Designing a nanobody against Arabidopsis ATR3

The target is NADPH-dependent diflavin oxidoreductase 1 (ATR3) from Arabidopsis thaliana.

Target sequence: KPDCFLKMTRNEVLTKAESTKDVRHFEFQFVSSTIEYEVGDVVELLPSQNSSVVDAFIERCGLDPESFITVGPRETENSSFSEEMITQIPIKLKTFVELTMDVTSASPRRYFFEIMSFYATAEHEKERLQYFASPEGRDDLYNYNQKERRSILEVLEDFPSVQIPFDWLVQLVPPLKPRAFSISSSPLAHPAAVHLTVSIVSWITPYKRTRKGLCSSWLASLAPEQEVNIPVWFHKGSLPAPSQSLP

Starting nanobody, numbered sequentially along the chain: QVQLQESGGGLVQPGGSLRLSCAASGFTFSDYAMSWVRQAPGEGREWVSSISGSGGRTYYADSVKGRFTIARDNVKNTLYLLMDSLKSDDTAVYYCAKEGDYWDEYSGFDYWGQGTQVTVSS

Structure prediction before any mutation:
């Protein structure tokens, strides 16, 4: 459950058009309630996933996006999502995927490939997945999956005979996590506003694919006149020590 | 408990060389890819180099290709970065990072060392 919602009021490119870097100044205002914060505090924003990619994932998995599901307590081993996001009220499957399952940016874990091998019906796919899950295949899996930054959907598309039940997908697909940013504004100077300075994350993989960070690129794509309410959480102090931080 | 501890940093003149080491414990070292990531003053973190679990595949950022060599010793559970032809732009804190099975822009590396300072100045 988010602390509150923010709405973007400014999206300004700070870098020159010729630059290879893309750094933005974003301004946000609180939608309905305010949270007290200090300069240097951290805000976490939950990114929106591309709806067409979510639709493609649902279709690829043979699921009905309009079906209603309930997510209740289950055996506690290996759960990959927050129990606080579980509700007793039924929700549409598509809404659950959009809000809780990272189908657009996160690469699958090694165990996902093992489970895929059990659900593959094409023999060459089963053999390749078994190889990827084995000690002998670990370097090749690293190159295929992690170094190329393949998403769950991209992997599933490479192995079209695989049909994994939704109960397994919920356990195996990495959760969609909020992304943390240091707040650059002072509430004394800007009492109802949150300002962020954000580098748009981008890199090129060994096979020359361009990958962009989900949250930073999504923020860059928003316009101030859009009515998008962003769920956020506030935390005191600076980001964790480098051993806990992302590159 | 996973632990990564970097060493080998220091002050060096342009054109000089350094060898960084990262001692790893608390996990099966050969099962996981490892990376070096650096952070210059006032900059974000920059990926430098990666090596697969067996050591059979290596990758380098364009800024360091031909000058840096990543290596690992799976008997000693140690990751290395040999840095040659150092430039002032290489000044940064260098971190050893363990790649996990899960990646996004925040969590592709599940454990990091404390970092070792490399300073290149005349």

All structures and binding outcomes here are computational estimates, and none has been measured.

The first candidate makes the change Y106S in the binder's CDR3, and predicted binding stays equally poor. Neither version settles into a reliable pose, so there are no contacts to compare. The starting design remains the baseline.

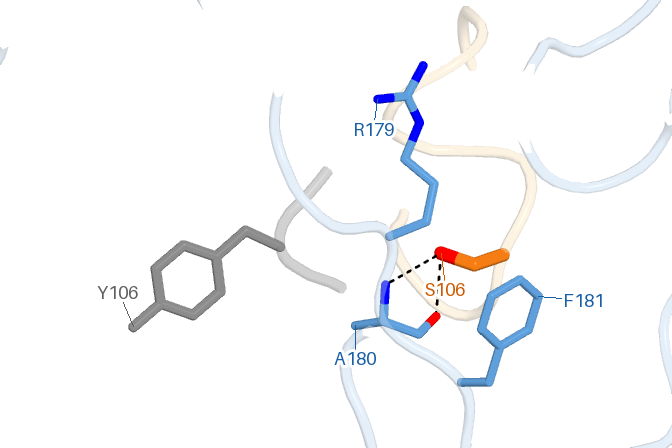
Y106S near target R179, A180 and F181 (blue), with the old side chain (gray) overlaid on the pose of the new one (orange). The close-ups each come from a single predicted structure, whose polar contacts are dashed; a bond that most other predictions lack is treated as absent in the text.

With G53Y in CDR2, the modelled interface improves greatly. A defined pose appears in which Y53 lies against target R138 and Y142, hydrogen bonds to Q146 and reaches D139 through its backbone. The ring probably gives this helical patch a packing surface that glycine cannot offer. This candidate becomes the baseline.

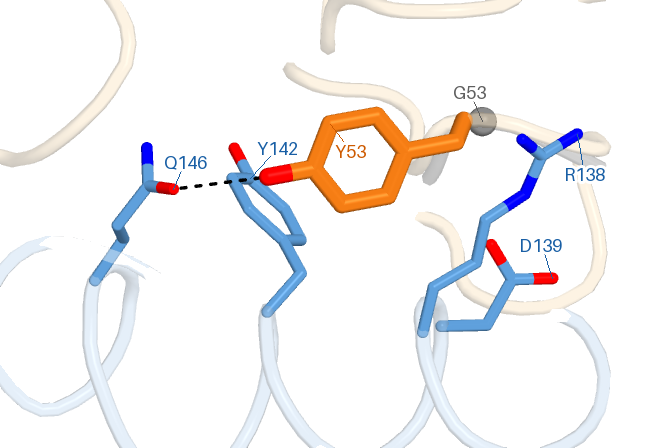
G53Y with target R138, D139, Y142 and Q146.

Y106P is predicted to impair binding and is dropped. The tyrosine rests against target K177, whereas proline only grazes V201. The binder shifts, and CDR2 loses hydrogen bonds to target D139, Q146 and K147, which may outweigh new CDR1 contacts.

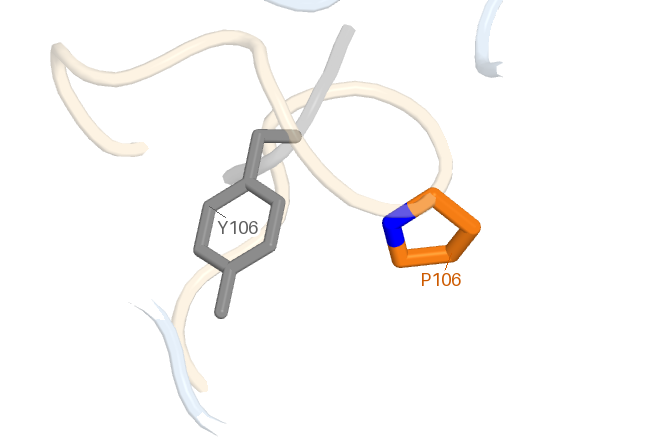
Y106P, with no target residue near enough to draw.

D101N+Y106P+S107Y+G108D leaves predicted binding about the same, so the baseline stands. Binder N101 hydrogen bonds to the backbone of target S107, P106 meets target R149, V201 and W203, and Y107 leans on target L246. These gains may be offset as the pose moves and CDR2 loses its bonds to target Q146 and K147.

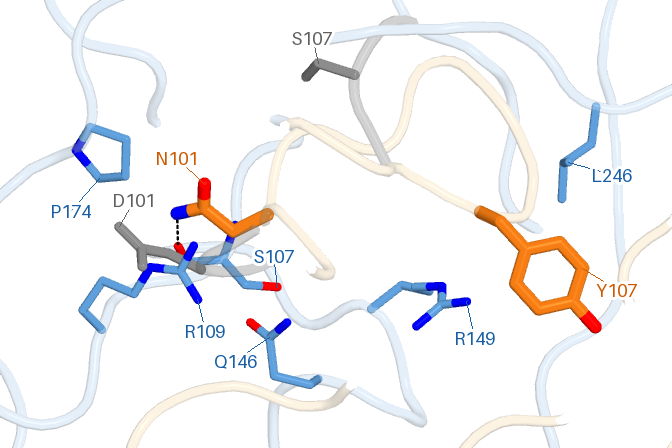
D101N+S107Y with target S107, R109, R149 and L246.

S30E+R57S+Y111S is computed to be probably unfavorable and is set aside. Binder R57 forms a salt bridge with target D140 and packs against D139 and N143; serine manages only a hydrogen bond to N143. The other two positions contribute little contact, making the lost arginine a plausible, unproven cause.

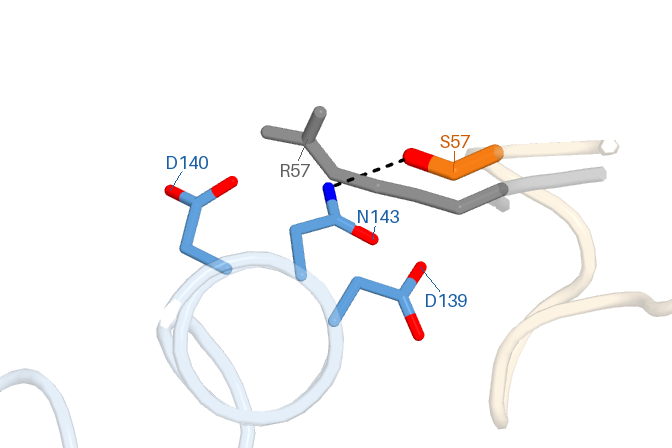
R57S with target D139, D140 and N143.

For S30E+S50E+K98R+D101N+Y106P, predicted binding is essentially unchanged, and nothing is kept. Binder E50 replaces serine's hydrogen bond to target K147 with a salt bridge and also bonds to Y142, while N101 again engages target S107. However, P106 makes no lasting contact, and the shifted CDR2 gives up contacts with target D139 and N143.

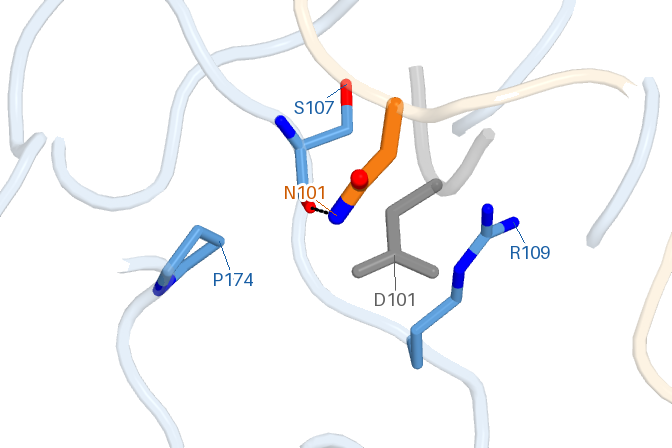
D101N with target S107, R109 and P174.

S30E+R57S+Y106D is computed to be roughly neutral, leaving the baseline in place. The salt bridge to target D140 disappears again, but binder position 106 trades packing against target K177 for a salt bridge with R179, and binder D101 gains one with target R109. The new charge pairs may compensate for the lost one.

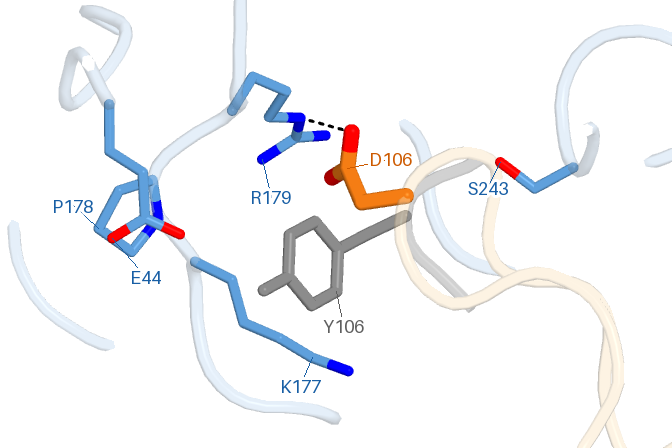
Y106D with target K177, P178 and R179.

S50D+K98R+D101N+S107Y is predicted to bind slightly better and becomes the baseline. Binder D50 pairs with target K147 and hydrogen bonds to Y142. N101 bonds to the backbone of target S107, where aspartate made only glancing contacts nearby, and binder Y102 settles against target A106 and P175. R98 and Y107 contribute little direct contact, but no single change can be credited.

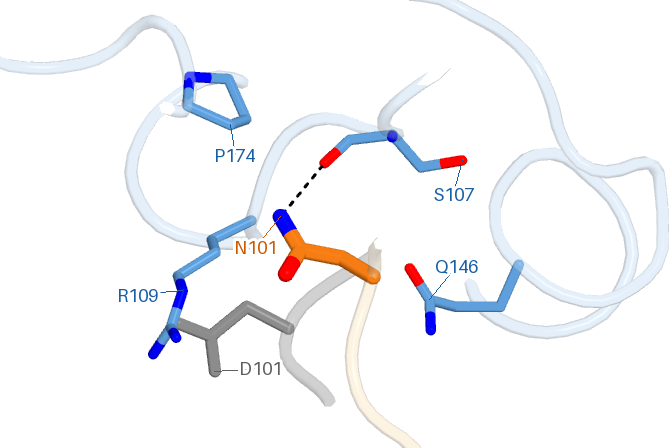
D101N with target S107, R109, Q146 and P174.

With R57N+Y59N+W103Q, the modelled interface deteriorates sharply, and the candidate is rejected. The short asparagines lose R57's salt bridge to target D140 and Y59's packing against target Y142 and K147. Q103 finds backbone hydrogen bonds but gives up tryptophan's contacts with target S107 and Q146. Binder D50 also loses its partners as the pose moves. Shrinking three contacting side chains together probably removes too much support.

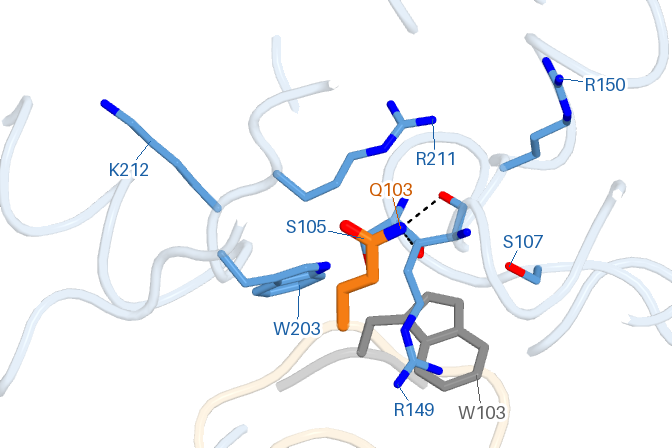
W103Q with target S105, S107, R149 and W203.

S30E alone, in CDR1, is predicted to bind worse and is not retained. Glutamate might be expected to pair with nearby target R138, but it bonds only through its backbone. The accompanying shift costs binder D50 its bond to target Y142 and binder D104 its packing against target R179, which may explain the decline.

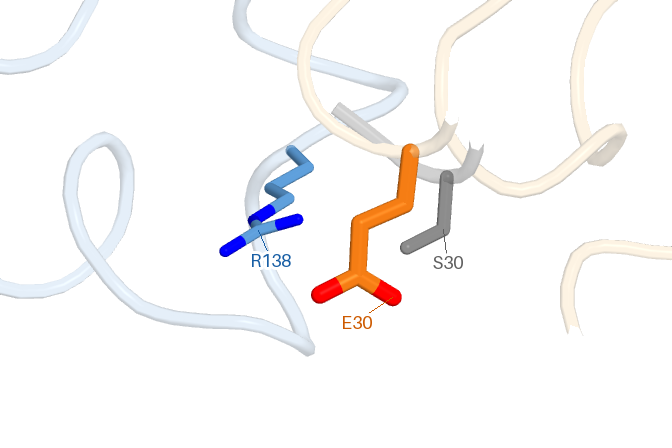
S30E with target R138.

S30E+E105T+Y106P is computed to be slightly unfavorable, so the baseline holds. The backbones of binder T105 and P106 now bond to target R149, and proline sits against target W203 and S245. Meanwhile, CDR2 loses contacts with target Y142 and D139, suggesting that one loop gains at the other's expense.

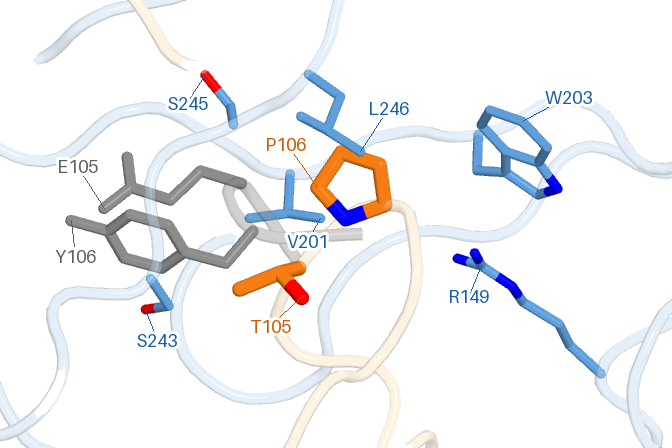
E105T+Y106P with target R149, V201, W203 and S245.

S30E+S35H+E105T is predicted to impair binding and is discarded. Binder E30 packs more closely against target R138, T105 meets target R179, and H35 brushes target L246. The same CDR2 contacts with target Y142 and D139 disappear, again a possible cause.

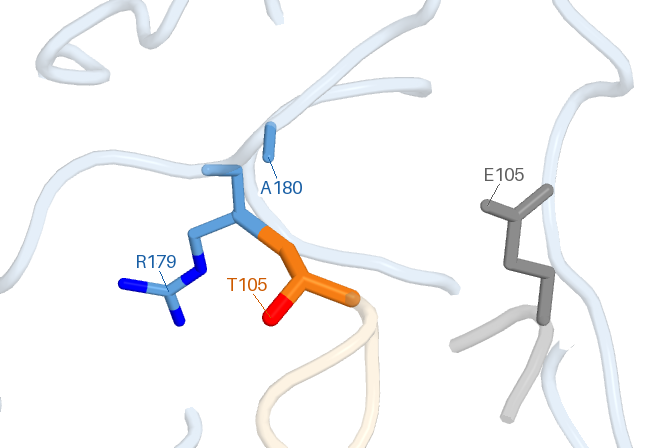
E105T with target R179 and A180.

With D50E+E105T+Y106P, the modelled interface improves slightly, giving a new baseline. The longer E50 preserves the bonds to target Y142 and K147, and T105 lies against target Q244. Where Y106 had no stable contact, P106 meets target V201, W203 and L246 and bonds through its backbone to R149. Proline plausibly suits this nonpolar patch, although its earlier results show that any benefit depends on the surrounding sequence.

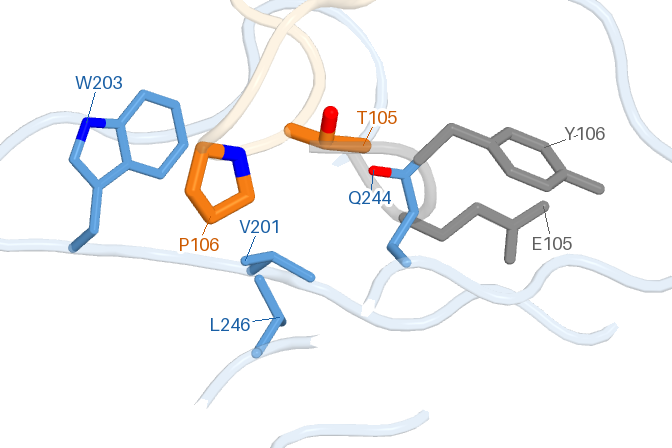
E105T+Y106P with target V201, W203, Q244 and L246.

G108D makes no appreciable difference to predicted binding and is not adopted. Neither residue holds a contact with the target, and the small rearrangements elsewhere appear to balance.

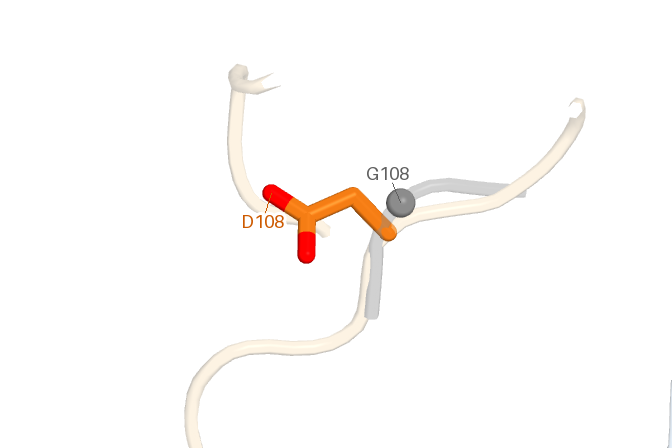
G108D, with no target residue within drawing range.

W103E is computed to be unfavorable, so tryptophan stays. Binder W103 hydrogen bonds to target S107 and packs against S107, Q146, R149 and W203, while glutamate reaches only target S105 and W203. Binder P106 also loses its hold on target R149 and W203. The site seems to need a broad ring more than a negative charge.

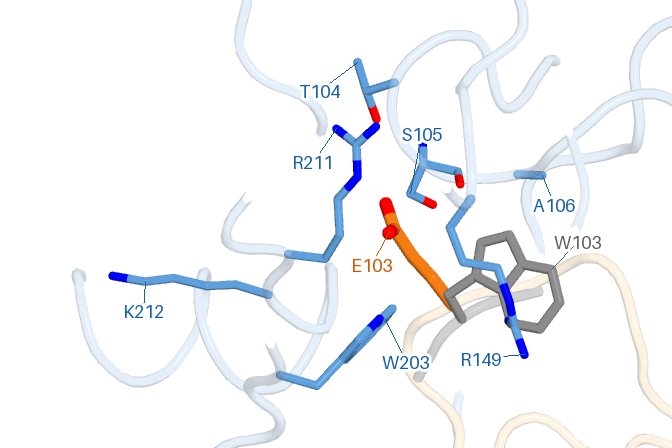
W103E with target S105, A106, R149 and W203.

S30E+S35H+G108D is predicted to improve binding and becomes the baseline. The contacts do not explain this: E30 loses serine's hydrogen bond to target R138, H35 and D108 have no persistent target partners, and CDR2 sheds some contacts. S30E alone was unfavorable on an earlier baseline and G108D alone was neutral, but S35H is never isolated, so the credit belongs to the combination.

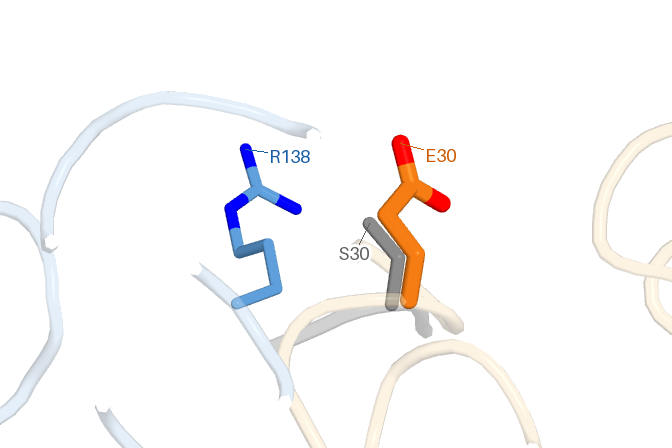
S30E beside target R138.

With W103Q, the modelled interface deteriorates, and the baseline is kept. Glutamine still packs against target R149 and W203 and adds hydrogen bonds to the backbone of S105 and R149, but it loses target S107 and Q146. As with glutamate, a flexible polar side chain apparently cannot replace the indole ring.

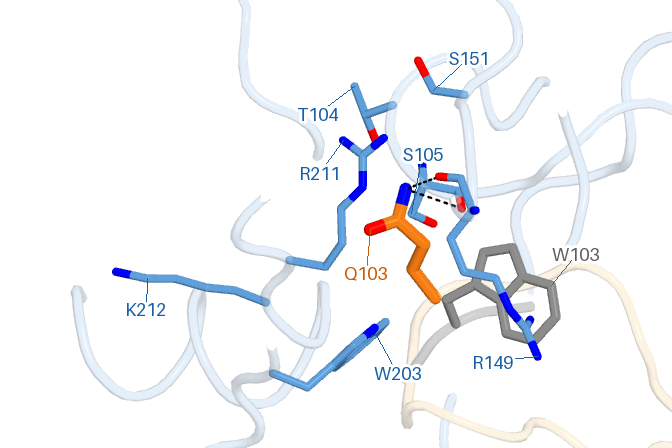
W103Q with target S105, R149, S151 and W203.

The best design carries S30E+S35H+S50E+G53Y+K98R+D101N+E105T+Y106P+S107Y+G108D. It has a confidently modelled interface and is predicted to bind far better than the start.

Final sequence: QVQLQESGGGLVQPGGSLRLSCAASGFTFEDYAMHWVRQAPGEGREWVSEISYSGGRTYYADSVKGRFTIARDNVKNTLYLLMDSLKSDDTAVYYCAREGNYWDTPYDFDYWGQGTQVTVSS

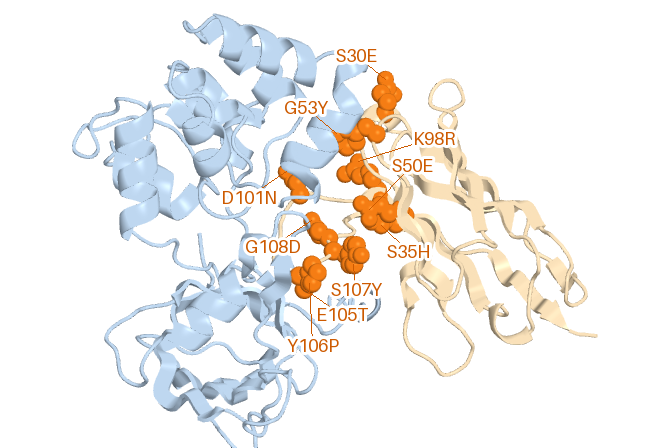
The final complex, with the target pale blue, the binder pale orange and the changed side chains as orange spheres.

The predictions favor a binder whose CDR2 grips the helical target stretch from R138 to K147. Tyrosine at binder position 53, against target R138, L141 and Y142, gives the clearest single gain. Around it, the favored pattern is an acid at 50 for target K147 and Y142, arginine at 57 for target D140, and tyrosine at 59 against target K147, although these were only tested alongside other changes. In CDR1, D31 pairs with target R110 and R138.

In CDR3, the predictions favor tryptophan at 103 against target Q146, R149 and W203. The final model supports it with asparagine at 101 along the backbone of target S107, tyrosine at 102 against target P174 and P175, and acids at 99 and 104 for target R149 and R179. Proline at 106 and glutamate at 30 are favored only within particular combinations. The predictions argue against replacing W103 with a smaller polar residue, shortening R57 and Y59 without compensation, or adding CDR3 contacts at the cost of CDR2's hold on the target.